Scientist: The target is a phage tail assembly protein from Actinomycetes, or possibly one domain of it. Its site spans helices, strands and loops, and the binder is an antibody Fv.

Target: MAENIEVEPLGEHDYLVRARYPEGVAESRFRAGPNLLEQLGASPADEQRLVEHSASYLLAHQPVIDLPPMVDLEDLAAVYDGYLAEMRKAMTGP

Starting design: VH: EVTLKESGPALVKPTQTLTLTCTFSGFSLSDFGTIVGWIRQPPGKALEWLANIHFNDKKNYNPSLKNRLTISKDTSKNQVVLTMTNMDPVDTATYYCARGWLVLLSVWGQGTMVTVSS VL: DIQMTQSPSSLSASVGDRVTITCLASEDISSRLAWYQQKPGKAPKLLIYAADFLESGVPSRFSGSGSGTDYTLTISSLQPEDFATYYCQQYNSYPQTFGGGTKVEIK

Folding the sequences together gives this model.
Amino acid sequence: MAENIEVEPLGEHDYLVRARYPEGVAESRFRAGPNLLEQLGASPADEQRLVEHSASYLLAHQPVIDLPPMVDLEDLAAVYDGYLAEMRKAMTGP
Amino acid sequence: EVTLKESGPALVKPTQTLTLTCTFSGFSLSDFGTIVGWIRQPPGKALEWLANIHFNDKKNYNPSLKNRLTISKDTSKNQVVLTMTNMDPVDTATYYCARGWLVLLSVWGQGTMVTVSS
Amino acid sequence: DIQMTQSPSSLSASVGDRVTITCLASEDISSRLAWYQQKPGKAPKLLIYAADFLESGVPSRFSGSGSGTDYTLTISSLQPEDFATYYCQQYNSYPQTFGGGTKVEIK
């Protein structure tokens, strides 16, 4: 299910995320703030991969149709320690 | 369609406890990331954020109200309840509930006016 | 607590004018800034969030800009229905706080 995620950079830490599901495609703008990379010990080169893992995280917890039109990943990190823990694993693993 | 409606007393005497209920439809407070919160606005004045509650029962309160606030939810009834103790005439305001995602409250109810006077 | 200083407190303008409203945060809020429109007797309506993201159904004459501590709401061509009070709000940290409002009157 999460494997149907496409990410396109839009510039200035914004990415267009397209998530496919049987009835169509959901689109959402993800903002990956620079502070999030620092919290994770990740480089700017890892930013798109962080967005990909973040989209997978959200879709594991909610239906694709409920994906908001704009997601600020620093808001997600500020509210849920589980998200940060999962992203630390994803960003340091192979 | 998301809707929210505030209910409670229009008039409260000083020192009494105010209880406000937000009844909503078009979403469940068990949906991931969902928050419901309360904001008030004294007549002719700016908006003041009061409290919110998350789908996972995490709660945040405005510290300027010195623990006068309690927020709770009943997911099966689609309700959120705000209790505010020791009401004073300065607490006279329109009280709004609103729904959002993570941190930002985006869809607001119509509000309910609460007057605090002897 | 983050203080939000909004200016001007009021303004009068003609239909078709470009209107600019500013909001200054007492510390960096990392673009976690929303703009609301409130008409008399009504609840606030969200216009813009994340500093520059237009809420669905909001006319394109509204736009937001800024970063750090300095934020701006612009109405590119003022319409009669834009008579309202406008509020900024930061949601970077709790307690979330609002600006004092800007009342826009149409001449």

Colleague: Every structure and binding effect we discuss is computed, with nothing measured at the bench. H: and L: mark the binder's heavy and light chains, and unprefixed residues are the target's. Numbering runs sequentially along each chain.

Scientist: The first trial is H:G33I in CDR-H1, where glycine only grazes Y80. What happens?

Colleague: Predicted affinity is lower than for the parent, meaning the best design so far. Isoleucine reaches L58 and P68, but H:W101 loses L58 and V71. The added bulk probably crowds that tryptophan.

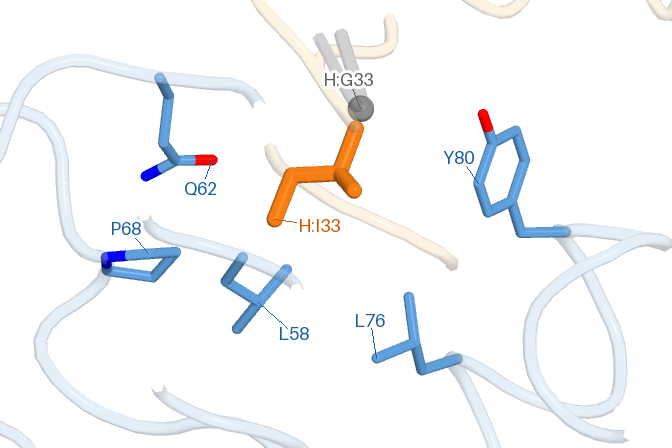
H:G33I near L58, P68 and Y80, with the old side chain gray, the new one orange and target residues blue. Only one of the repeated predictions is pictured each time, with dashes for its possible hydrogen bonds; a bond that most other predictions lack is treated as absent in the text.

Scientist: In CDR-L1, L:R32 forms salt bridges with D72, E74 and D75. What about L:R32T?

Colleague: That gives much lower predicted affinity, and no reliable pose emerges. Threonine is presumably too short to span this acidic cluster, and it brings no opposing charge.

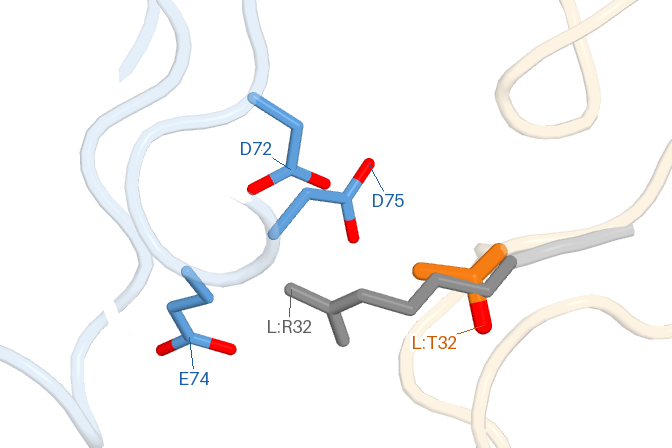
L:R32T overlaid on the parent's pose, beside D72, E74 and D75.

Scientist: And L:F53I, in CDR-L2? The phenylalanine lies against R29, P69 and M70.

Colleague: Predicted affinity comes out lower. Isoleucine keeps only M70, and L:A50 loses its own contact with that methionine. A flat ring seems to cover this surface better than a branched chain.

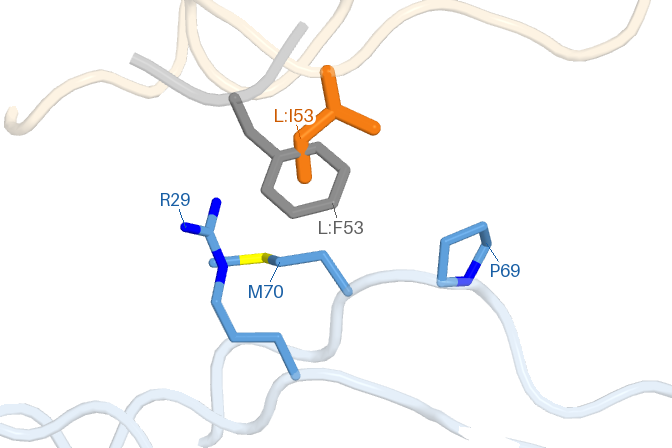
L:F53I with R29, P69 and M70.

Scientist: H:V103 in CDR-H3 rests against D75. How does H:V103L fare?

Colleague: It has higher predicted affinity and becomes the parent. Leucine keeps D75 and extends to V79. That extra hydrophobic contact may outweigh the losses: H:F32 leaves Q62, and L:R32 trades its D72 and E74 salt bridges for a hydrogen bond to the E74 backbone.

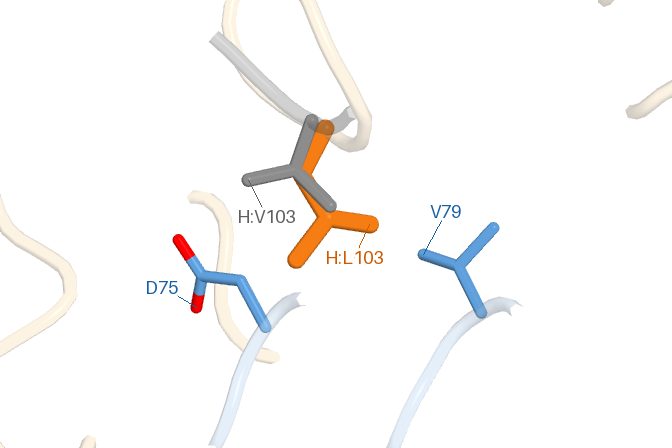
H:V103L with D75 and V79.

Scientist: The next trial pairs H:F55D with H:N56D in CDR-H2. The phenylalanine packs against Y80, which the asparagine only brushes.

Colleague: Predicted affinity is higher, so both replacements carry forward. H:D55 and the H:G33 backbone now hydrogen-bond to Y80, while H:D56 stays peripheral. H:F32 regains Q62, and H:H54 settles against V79. Polar partners may suit this side of the tyrosine, though neither replacement can be credited alone.

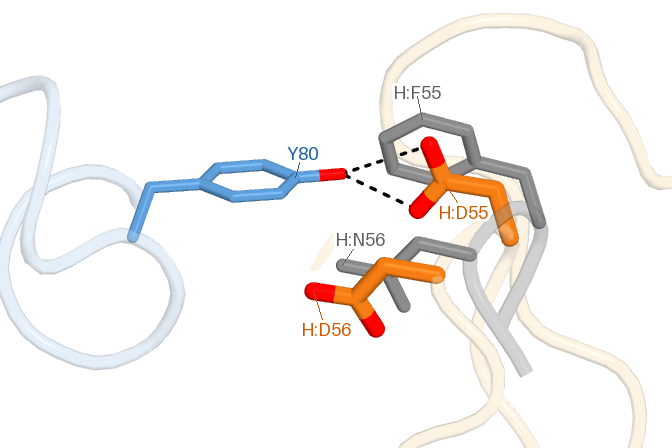
H:F55D and H:N56D around Y80.

Scientist: What about H:D56M together with L:A50W? The aspartate hardly meets Y80. The alanine, in CDR-L2, touches M70 and hydrogen-bonds to R31 through its backbone.

Colleague: The pair has lower predicted affinity. Methionine remains marginal, while tryptophan contacts M70 and D72, hydrogen-bonding to D72 instead of R31. L:R32 shifts from E74 to D72, and H:K58 loses its hydrogen bond to the V79 backbone. The large ring may disturb its neighbours, but the two effects can't be separated.

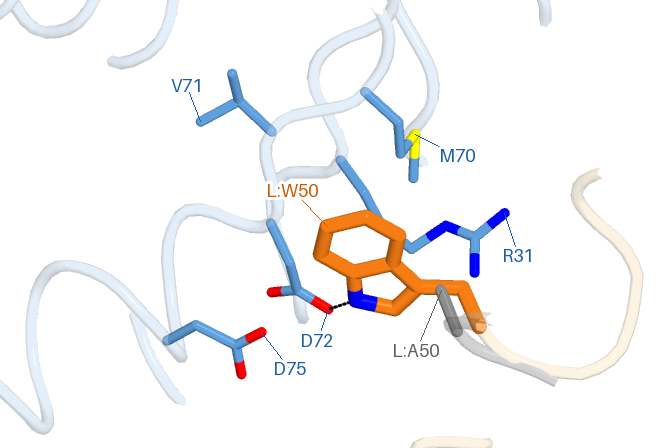
L:A50W among R31, M70, V71, D72 and D75.

Scientist: In the parent, H:F32 of CDR-H1 nestles among Y57, L58, H61, Q62, L76 and Y80. What does H:F32P do?

Colleague: Predicted affinity is far lower, and the variant can't be placed with confidence. Proline removes a well-surrounded aromatic ring and constrains the loop's backbone, and either could be responsible.

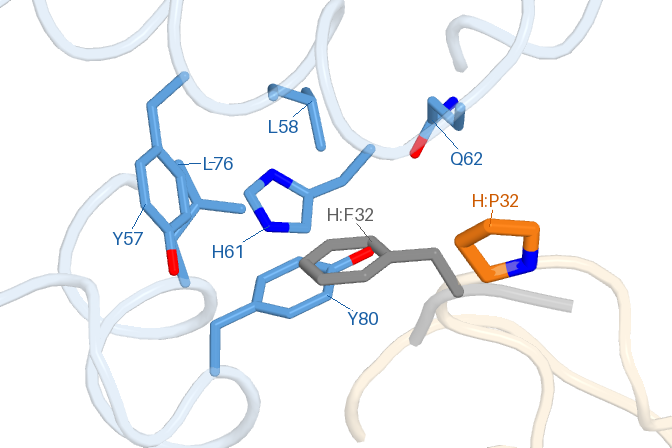
H:F32P with Y57, L58, H61, Q62, L76 and Y80.

Scientist: Back at the aspartate that skims Y80, what comes of H:D56R?

Colleague: Predicted affinity is essentially unchanged, so the parent stays. Arginine leans on Y80 and L:S30 gains a hydrogen bond to N35, but the bond from H:K58 to V79 goes. These changes may cancel.

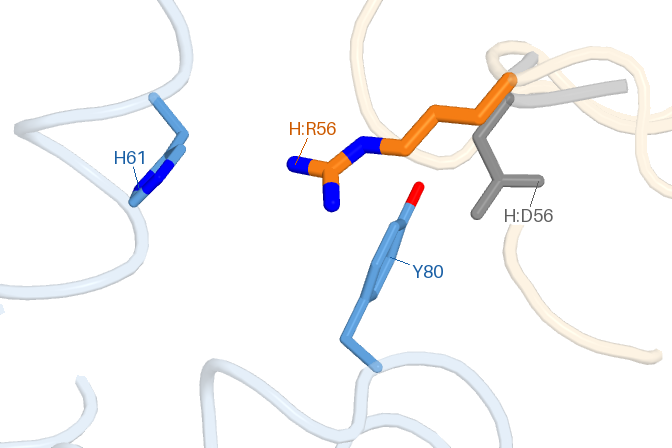
H:D56R near H61 and Y80.

Scientist: H:L102 in CDR-H3 sits against D75, L76, V79 and Y80. Suppose the replacement is H:L102Y.

Colleague: Then predicted affinity is much lower. Tyrosine keeps L76 and Y80 and reaches P68, but gives up D75 and V79, while H:W101 loses L58 and V71. The space appears to fit leucine closely, so a larger ring would displace the neighbouring tryptophan.

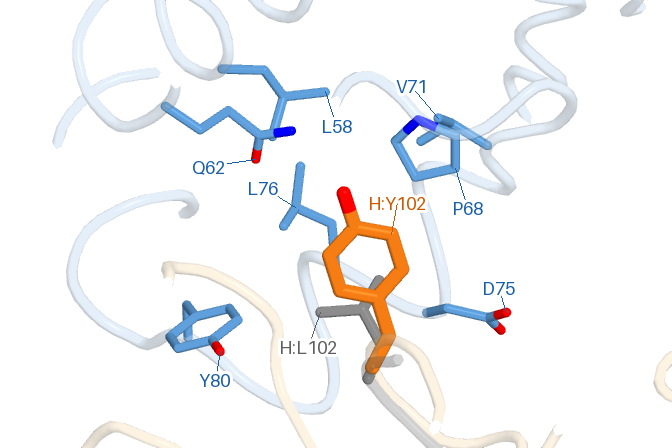
H:L102Y amid L58, P68, V71, D75, L76 and Y80.

Scientist: How about L:F53H, at the phenylalanine covering R29, P69 and M70?

Colleague: Affinity is predicted to be lower. Like isoleucine, histidine holds only M70. Being a ring is apparently not enough, and phenylalanine's size and hydrophobic face probably matter.

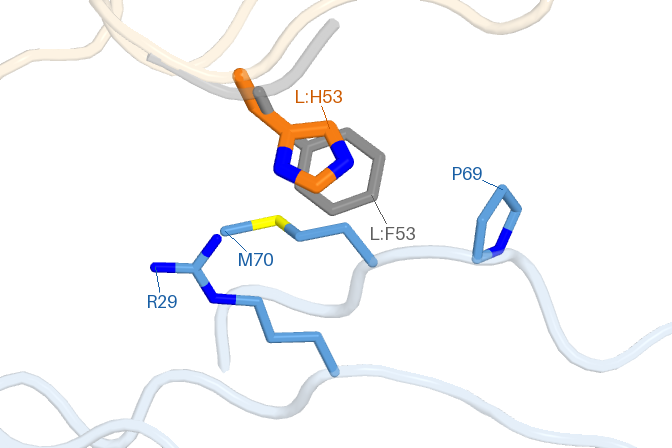
L:F53H beside R29, P69 and M70.

Scientist: And H:D56W, where the aspartate makes just that glancing contact with Y80?

Colleague: Predicted affinity stays about level, and the replacement isn't kept. Tryptophan lies against Y80, and H:K58 again loses its bond to V79. Acidic, basic and aromatic residues fare alike here, which suggests a tolerant edge position.

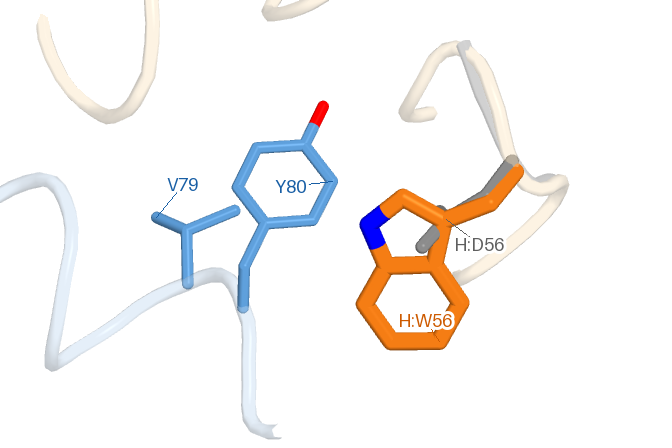
H:D56W near V79 and Y80.

Scientist: Another trial combines H:W101S and L:R32N. The CDR-H3 tryptophan contacts L58, P68 and V71. The arginine lies along E74 and D75, hydrogen-bonding to the backbone of the first and forming a salt bridge with the second.

Colleague: Together they give far lower predicted affinity, with no dependable pose. A large hydrophobic surface and a charge pair disappear at once. The earlier threonine result suggests that losing the arginine could be enough, so the tryptophan's share is unknown.

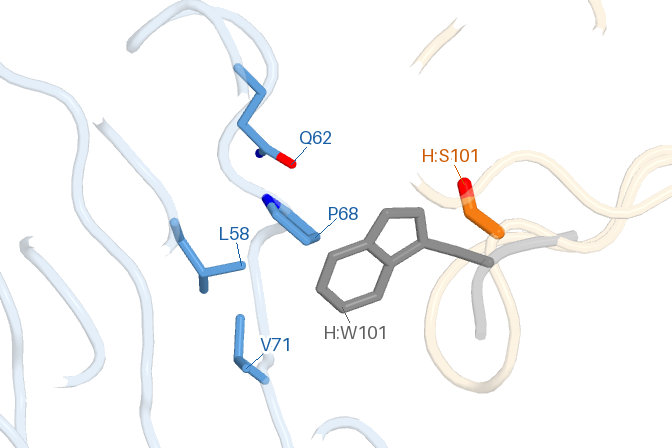
H:W101S overlaid on the parent's pose, with L58, Q62, P68 and V71.

Scientist: L:S31 in CDR-L1 has no consistent contact with the target. What follows from L:S31K?

Colleague: Predicted affinity is higher, making this the new parent. The lysine sits near the target's R31, a like charge, so its own contact doesn't explain the gain. L:R32 recovers its D72 salt bridge while losing its packing and backbone bond at E74, and H:F32 leaves Q62. Extra positive charge near the acidic cluster might help, but that is conjecture.

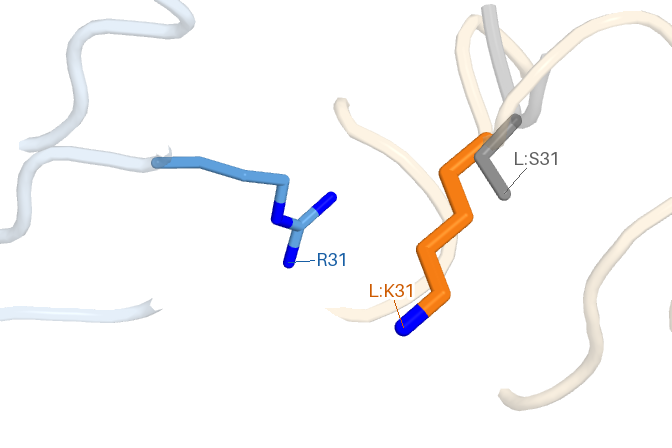
L:S31K beside the target's R31.

Scientist: What about H:L102I, at the leucine touching D75, L76, V79 and Y80?

Colleague: The result is lower predicted affinity. Isoleucine touches the same residues, while L:R32 loses its packing against D75 and H:F32 regains Q62. The contacts offer no clear cause, though branching nearer the backbone may fit less snugly.

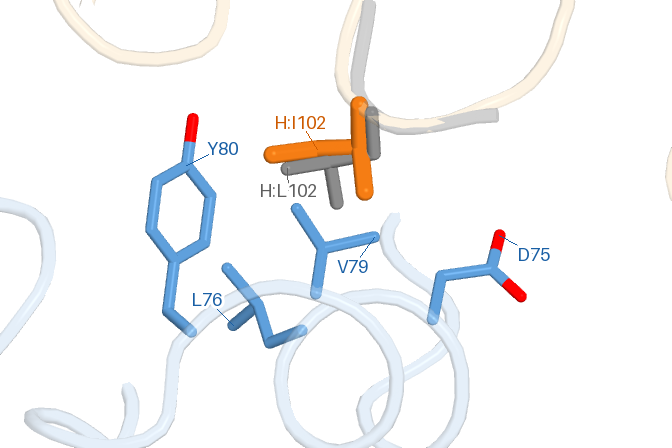
H:L102I with D75, L76, V79 and Y80.

Scientist: And H:F32L? That phenylalanine now contacts Y57, L58, H61, L76 and Y80.

Colleague: Predicted affinity is lower by a wide margin. Leucine retains only H61 and Y80, and H:K58 loses its bond to V79. Taken with the proline result, this suggests that the pocket needs the full ring to fill it.

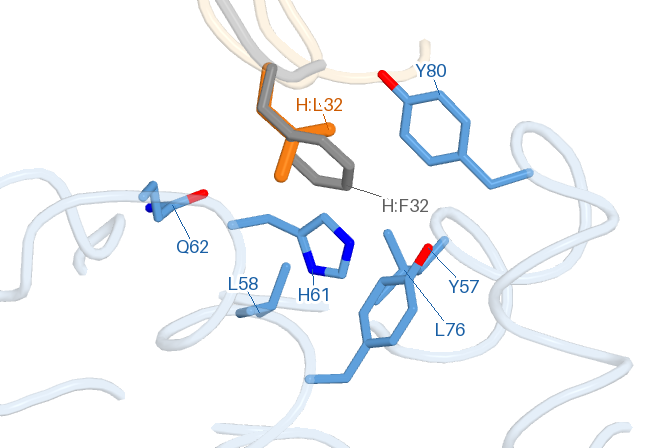
H:F32L among Y57, L58, H61, Q62, L76 and Y80.

Scientist: Which design is best overall?

Colleague: The one carrying H:V103L, H:F55D, H:N56D and L:S31K. Its predicted affinity is much higher than the starting design's, and its interface is modelled with confidence.

Final design: VH: EVTLKESGPALVKPTQTLTLTCTFSGFSLSDFGTIVGWIRQPPGKALEWLANIHDDDKKNYNPSLKNRLTISKDTSKNQVVLTMTNMDPVDTATYYCARGWLLLLSVWGQGTMVTVSS VL: DIQMTQSPSSLSASVGDRVTITCLASEDISKRLAWYQQKPGKAPKLLIYAADFLESGVPSRFSGSGSGTDYTLTISSLQPEDFATYYCQQYNSYPQTFGGGTKVEIK

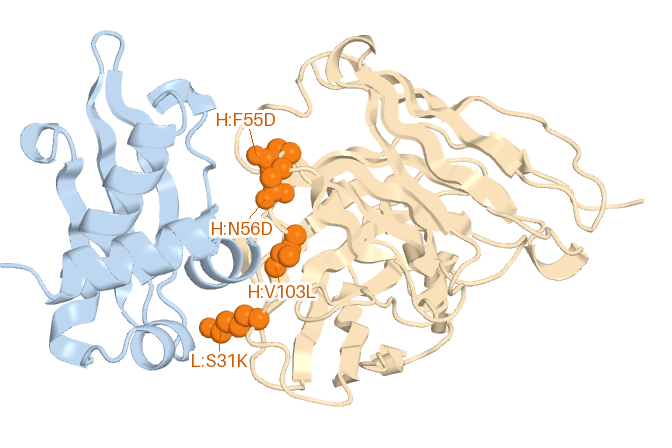
The whole final complex, with the target pale blue, the binder pale orange and side chains that differ from the start as orange spheres.

Scientist: So what does this target want from a binder?

Colleague: The predictions favor closely fitted hydrophobic side chains against the helices and nearby loops: phenylalanine at H:32, leucines at H:102 and H:103, and probably tryptophan at H:101. Around V79 and Y80, they favor hydrogen bonds from H:D55, H:K58 and the H:G33 backbone, while H:56 accepts varied chemistry.

On the light chain, they favor arginine at L:32 facing D72, E74 and D75, lysine beside it at L:31, and phenylalanine at L:53 across R29, P69 and M70. L:D52 also pairs with R29 and R31, though no trial tests it.

They argue against shrinking either phenylalanine, removing the arginine, reshaping H:L102 or adding bulk at H:33, and possibly at L:50. A new contact seems to be worth little if it pushes a well-placed neighbour off the target.